Mutation review of a minibinder against a Neisseria DUF306 protein

The target is a DUF306 domain-containing protein from Neisseria, or possibly one domain of it.

Target sequence: MKHSAILAAALLTVSAPSFAAPSGVPEGRWRITGVDGKSASGTLVFDRASSRLHADAGCNMLSAGYRVRKGRLNVSHAVTTLKACEPEVMTAEEKLSGALSAVRRYRFRETPAGAELVLADKYGKVRILAVKEAKDAPPAAETAE

Starting binder sequence: PVFEFESQKLPNSRSEKEMREVAKRLFREMERAIKENPSLESQIRMLERRLEKQLRQFLRERRR

All structures and binding effects described here were computed, and none was measured.

The first step changed the binder's Pro1 to Arg and Phe5 to His. Pro1 had grazed the target's Ala84 and Cys85, while Phe5 lay against its Leu82 and shared a backbone hydrogen bond with it. The variant was expected to be a weaker binder, so the starting design remained the template. Neither new residue kept a steady contact, and the backbone bond from binder Phe3 to target Ala84 disappeared. Despite some new contacts nearby, the binder's N-terminal loop had probably loosened.

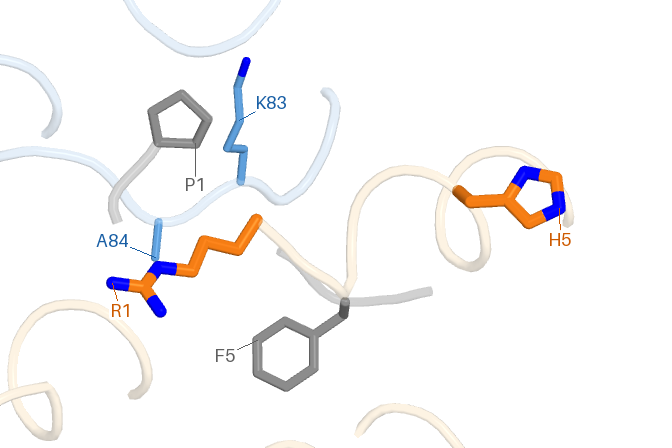
Pro1 to Arg and Phe5 to His near target Lys83 and Ala84, with the old binder laid onto the new pose, old side chains gray, new ones orange and target residues blue. Here and below, any dashes link polar atoms that lie close in one sampled model; the text follows the consensus of the predictions, so the two can differ.

The second step paired Phe5 to Asp with Arg50 to Gln. Phe5 held the target's Leu82, while Arg50, in the binder's second helix, formed salt bridges with target Glu93 and Glu94 and a hydrogen bond to the Met90 backbone. The predicted effect was strongly negative, and the template stood. The model could not place the variant reliably. Either mutation could be responsible, since one put a charge beside a leucine and the other removed a charge facing two glutamates.

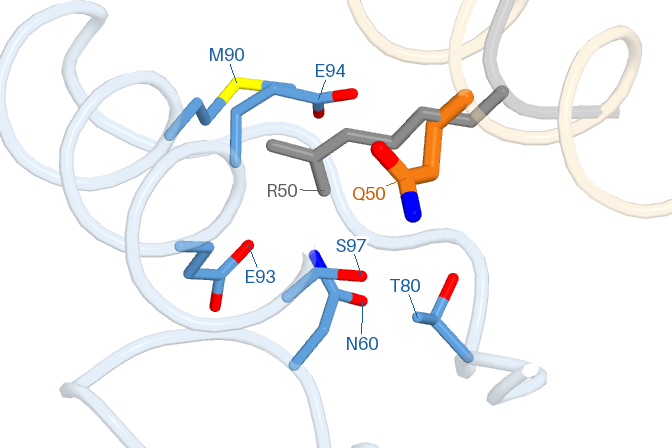
Arg50 to Gln, laid onto the earlier pose, with target Met90, Glu93 and Glu94.

Next came Gln8 to Thr and Gln54 to Asn. Gln8 had only brushed the target's Thr81, whereas Gln54 rested on Val79 and hydrogen-bonded to Thr80. This pair was superior by the score and became the template. Thr8 made no lasting contact, and Asn54 stayed on Val79 while bonding to the Thr80 backbone. Binder Gln57 and Phe58 also reached Val79, and binder Glu61 gained a salt bridge with target Arg52. The shorter amide may have let the helix settle closer, although its effect was not isolated.

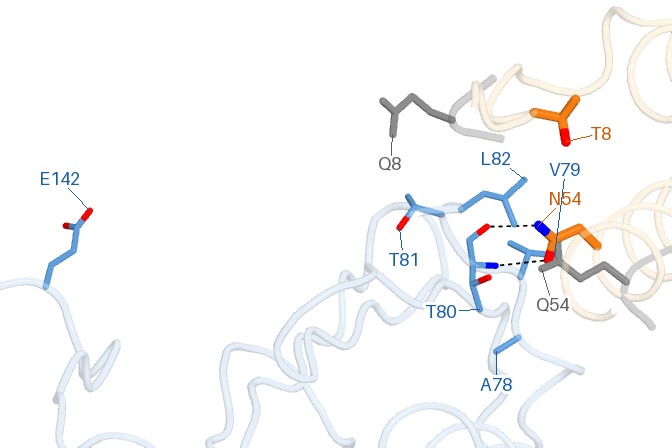
Gln54 to Asn and Gln8 to Thr beside the target stretch from Ala78 to Leu82.

Gln43 to Asn and Leu51 to Phe followed, both in the second helix. Gln43 had leaned on the target's Pro87 and Met90, and Leu51 on its Leu82. By the model, the variant was far less likely to bind, and it was dropped. Asn43 traded its packing for a hydrogen bond to the Cys85 backbone, and Phe51 only skimmed Leu82. Binder Asn54 lost Val79 and Thr80, and Gln57 lost Val79, which suggests that the helix had been displaced.

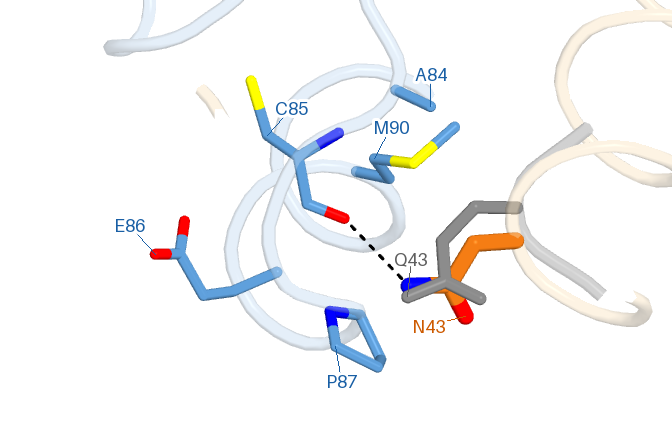
Gln43 to Asn among target Ala84, Cys85, Glu86, Pro87 and Met90.

The fifth step took Phe3 to Leu and Arg50 to Tyr. Phe3 was bonded backbone to backbone with the target's Ala84, and Arg50 engaged its Met90, Glu93 and Glu94. The result was far inferior by the score and was set aside. No dependable binding arrangement emerged. Leucine can offer the same backbone bond, but tyrosine cannot make salt bridges, so position 50 was the likelier cause.

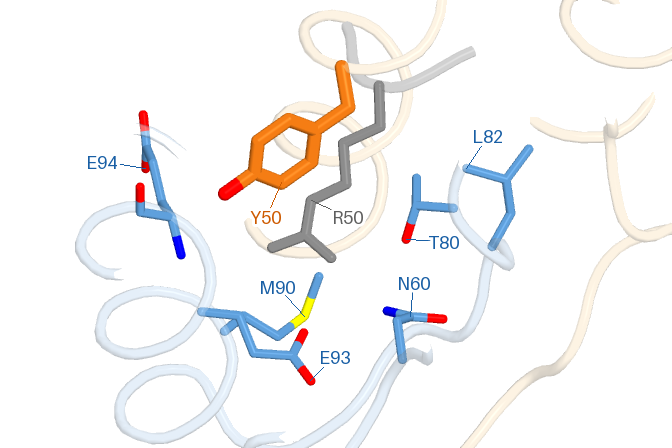
Arg50 to Tyr with target Leu82, Met90, Glu93 and Glu94.

Phe5 to Ile was then combined with Gln57 to His. In this template Phe5 had its backbone bond to the target's Leu82, and Gln57 lay across His77 and Val79. The predicted effect was negative, leaving the template unchanged. Ile5 kept the bond and added packing against Leu82, and His57 retained both partners. The salt bridge from binder Glu61 to target Arg52 was lost, but the contacts offered no clear explanation.

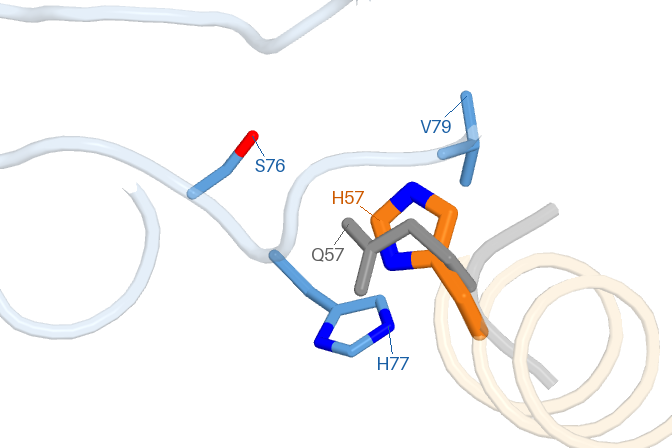
Gln57 to His beside target Ser76, His77 and Val79.

The seventh step changed Glu6 to Arg and Arg50 to Lys. Glu6 had only marginal contact with the target's Leu82, while Arg50 held the two glutamates and the Met90 backbone. A much weaker binder was expected, and the pair was discarded. The model found no trustworthy placement. Lysine keeps the charge but lacks arginine's broad guanidinium group, which can bond to several partners at once. That may have mattered, though the charge reversal at position 6 could also have done the damage.

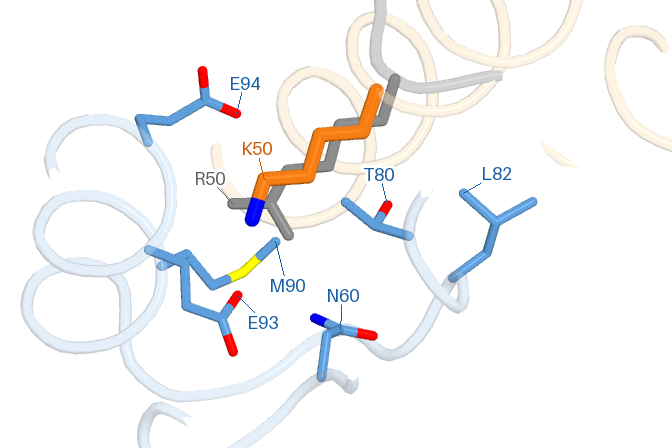
Arg50 to Lys, laid onto the earlier pose, with target Met90, Glu93 and Glu94.

Ser7 to Arg came with Asn54 to Asp. Ser7 sat at the fringe of the target's Thr80 and Thr81, and Asn54 touched Val79 and bonded to the Thr80 backbone. The model made binding much less likely, so the template was retained. Arg7 found no stable partner, and Asp54 turned to target His77. Binder Gln57 lost Val79, and Glu61 lost its salt bridge. Unlike asparagine or glutamine, a charged aspartate side chain cannot donate a hydrogen bond, which may explain why it left Thr80.

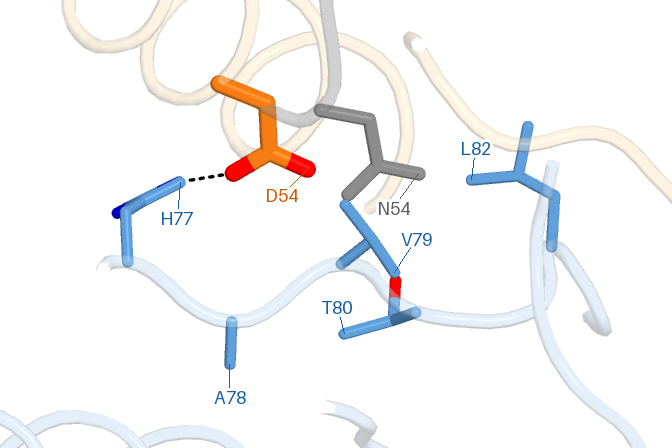
Asn54 to Asp with target His77, Ala78, Val79, Thr80 and Leu82.

The ninth step tried Phe3 to Trp and Leu51 to Phe, at the backbone bond to the target's Ala84 and the packing against its Leu82, respectively. The predicted effect was strongly negative, and neither was kept. Trp3 preserved the bond, but Phe51 had no steady contact. Binder Asn54 and Gln57 lost the same contacts as in the fourth step. Since both variants carried Phe51, the ring was probably too bulky there.

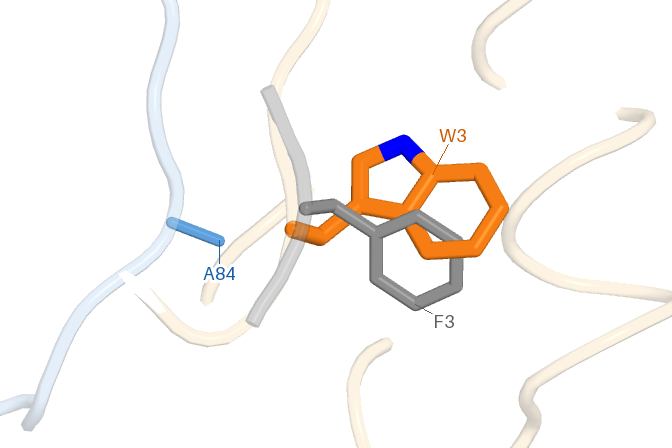
Phe3 to Trp beside target Ala84.

Phe3 to Met and Glu61 to Ala came next. Phe3 supplied the backbone bond to the target's Ala84, and Glu61 the salt bridge to its Arg52. This variant was expected to be a stronger binder and took over as the template. Met3 maintained the bond, and Ala61 nestled against target His77. The salt bridge was evidently dispensable in the model. Alanine's preference for helices may have helped, but the gain could not be assigned to either mutation.

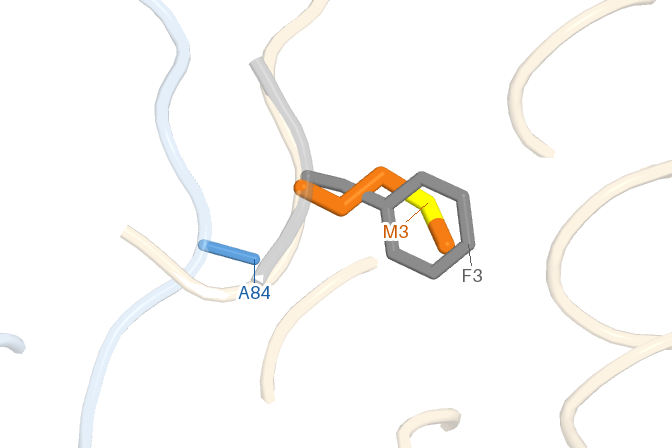
Phe3 to Met beside target Ala84.

The eleventh step changed Val2 to Leu and Leu26 to Ile. Val2 shared a backbone bond with the target's Ala84, while Leu26, in the binder's first helix, had no regular target contact. Binding became more likely, by the model, and both mutations entered the template. Leu2 kept the bond and added packing against Ala84 and Cys85, while Ile26 just reached Leu82. The added nonpolar contact at position 2 was a plausible source of the gain, though it was not tested alone.

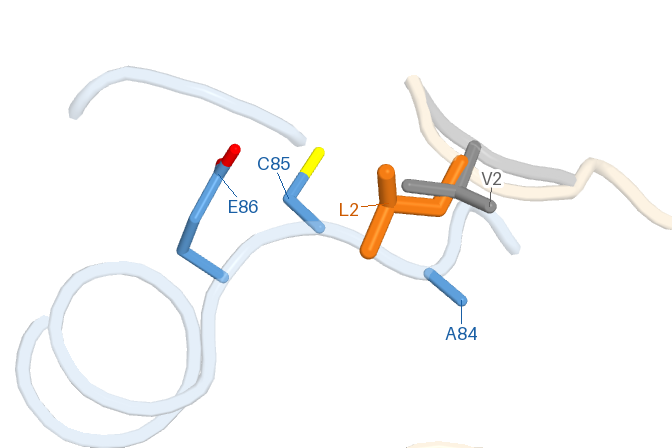
Val2 to Leu with target Ala84, Cys85 and Glu86.

Glu6 to Arg was then paired with Phe58 to Met. Glu6 lay at the edge of the target's Leu82, and Phe58 covered its Val79. The variant was much inferior by the score and went no further. Its position on the target was uncertain. Losing the ring over Val79 may have hurt, but this was also the second variant with Arg6 that could not be placed, which weakened the case against Lys50 in the seventh step.

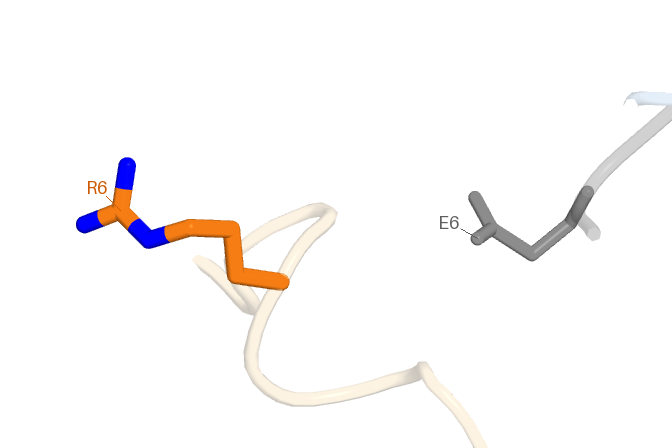
Glu6 to Arg, laid onto the earlier pose, with no target residue close enough to be drawn.

The thirteenth step made Pro1 to Met and Gln43 to Tyr. Pro1 now rested against the target's Lys83, and Gln43 against Pro87 and Met90. The model pointed to a far weaker binder, so the template stayed. Met1 touched Lys83 and Cys85, while Tyr43 kept Pro87 but lost Met90. Asn43 had also lost Met90, suggesting that glutamine's reach suited this spot, although both replacements came with a second mutation.

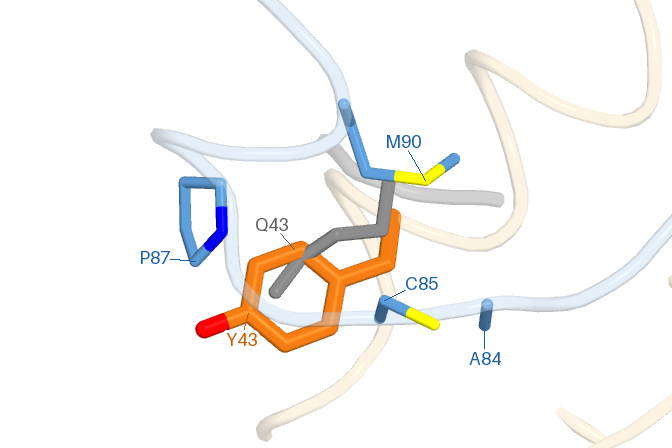
Gln43 to Tyr with target Ala84, Cys85, Pro87 and Met90.

Leu2 to Gln and Met3 to Ile were tried together. Both old residues made backbone bonds to the target's Ala84, and Leu2 also lay against Ala84 and Cys85. The predicted effect was about neutral, and the template was not replaced. Both bonds survived, Gln2 gave up the packing, and Ile3 gained some against Ala84. The changes may have offset each other, or these side chains may matter less than their backbone.

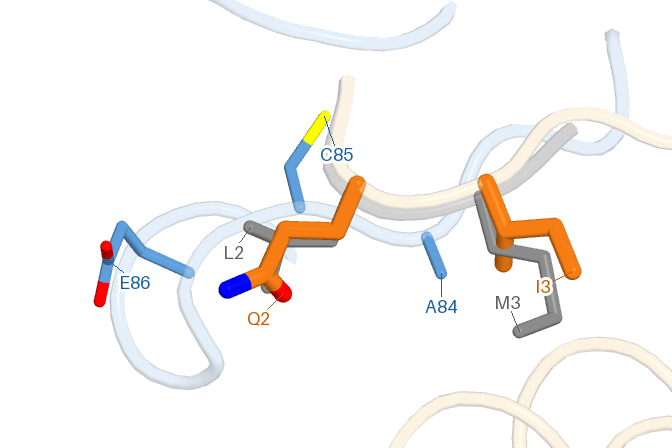
Leu2 to Gln and Met3 to Ile with target Ala84, Cys85 and Glu86.

The fifteenth step changed Leu47 to Lys and Leu51 to Ala. Leu47 sat among the target's Leu82, Lys83, Ala84 and Met90, with Leu51 also against Leu82. By the model, binding was far less likely, and the variant was rejected. No reliable complex was predicted. Putting a charge into this largely nonpolar patch while shrinking its neighbor probably disrupted the center of the interface.

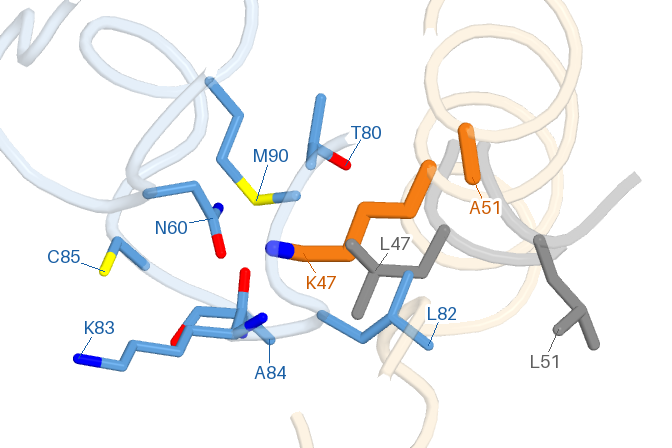
Leu47 to Lys and Leu51 to Ala, laid onto the earlier pose, with target Leu82, Lys83, Ala84 and Met90.

Arg50 to Met was combined with Gln57 to Ala. Arg50 tied the helix to the target's Met90, Glu93 and Glu94, while Gln57 hydrogen-bonded to His77 and lay against it and Val79. This pair was far inferior by the score and was not adopted. The model could not settle on a placement. Neither new side chain could make the former polar bonds, so the helix probably lost two anchors at once.

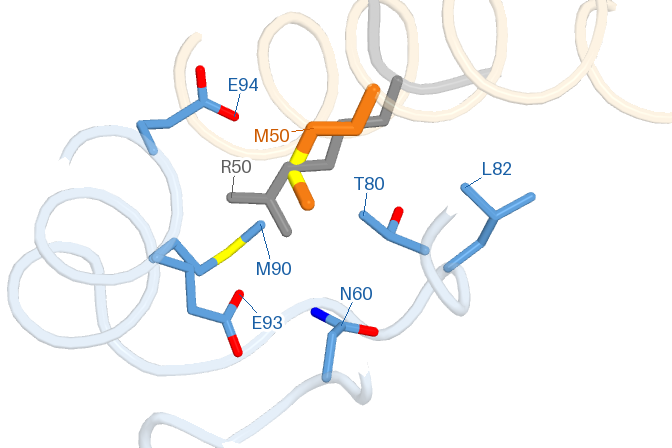
Arg50 to Met, laid onto the earlier pose, with target Met90, Glu93 and Glu94.

The seventeenth step took Glu4 to Gln and Leu47 to Ile. Glu4 lay along the target's Lys83, and Leu47 contacted Leu82, Lys83, Ala84 and Met90. The predicted effect was strongly negative, and the template held. Again the binder could not be positioned with confidence. Isoleucine branches closer to the backbone and may have fitted poorly, or removing a negative charge beside Lys83 may have been costly.

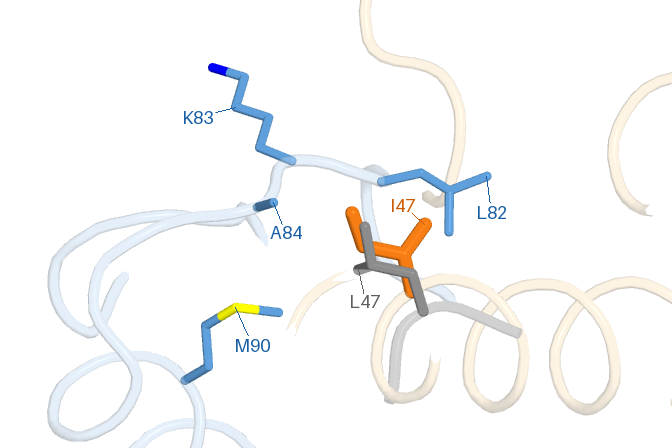
Leu47 to Ile, laid onto the earlier pose, with target Leu82, Lys83, Ala84 and Met90.

The best design was the template from the eleventh step, carrying Val2 to Leu, Phe3 to Met, Gln8 to Thr, Leu26 to Ile, Gln54 to Asn and Glu61 to Ala. It was expected to be a much stronger binder than the starting design, and its interface was modelled with confidence.

Final binder sequence: PLMEFESTKLPNSRSEKEMREVAKRIFREMERAIKENPSLESQIRMLERRLEKNLRQFLRARRR

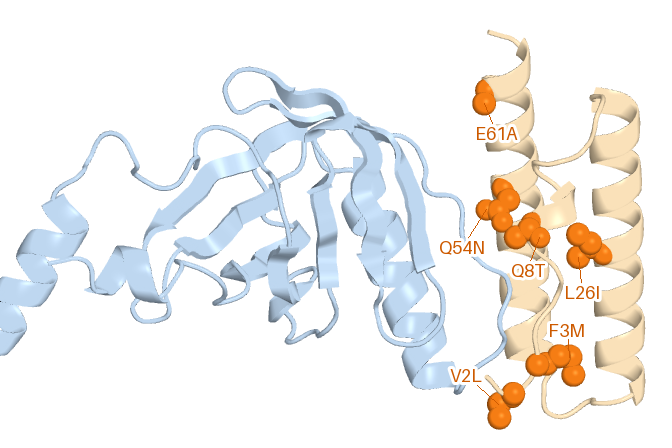
The whole final complex, with the target pale blue, the binder pale orange and side chains that differ from the start as orange spheres.

The predictions favored a binder that gripped the target loop from His77 to Cys85 and the helix just beyond it. Backbone bonds from binder positions 2 and 3 to target Ala84, and from position 5 to Leu82, secured the N-terminal loop. Positions 2 and 3 accepted several side chains, while position 5 did best as phenylalanine. On the binder's second helix, the model favored leucines at 47 and 51 against target Leu82, Gln43 and Met46 against Met90, and arginine at 50 facing Glu93 and Glu94. Further along, it favored a short neutral amide at 54 for the Thr80 backbone, with Gln57 and Phe58 over Val79, and it accepted alanine at 61.

Because mutations came in pairs, individual blame remained uncertain. The predictions argued most consistently against replacing Arg50, Leu47 or Gln43, placing an aromatic ring at 51, or putting arginine at 6. They also gave reason to avoid a negative charge at 54 and a polar side chain at 5.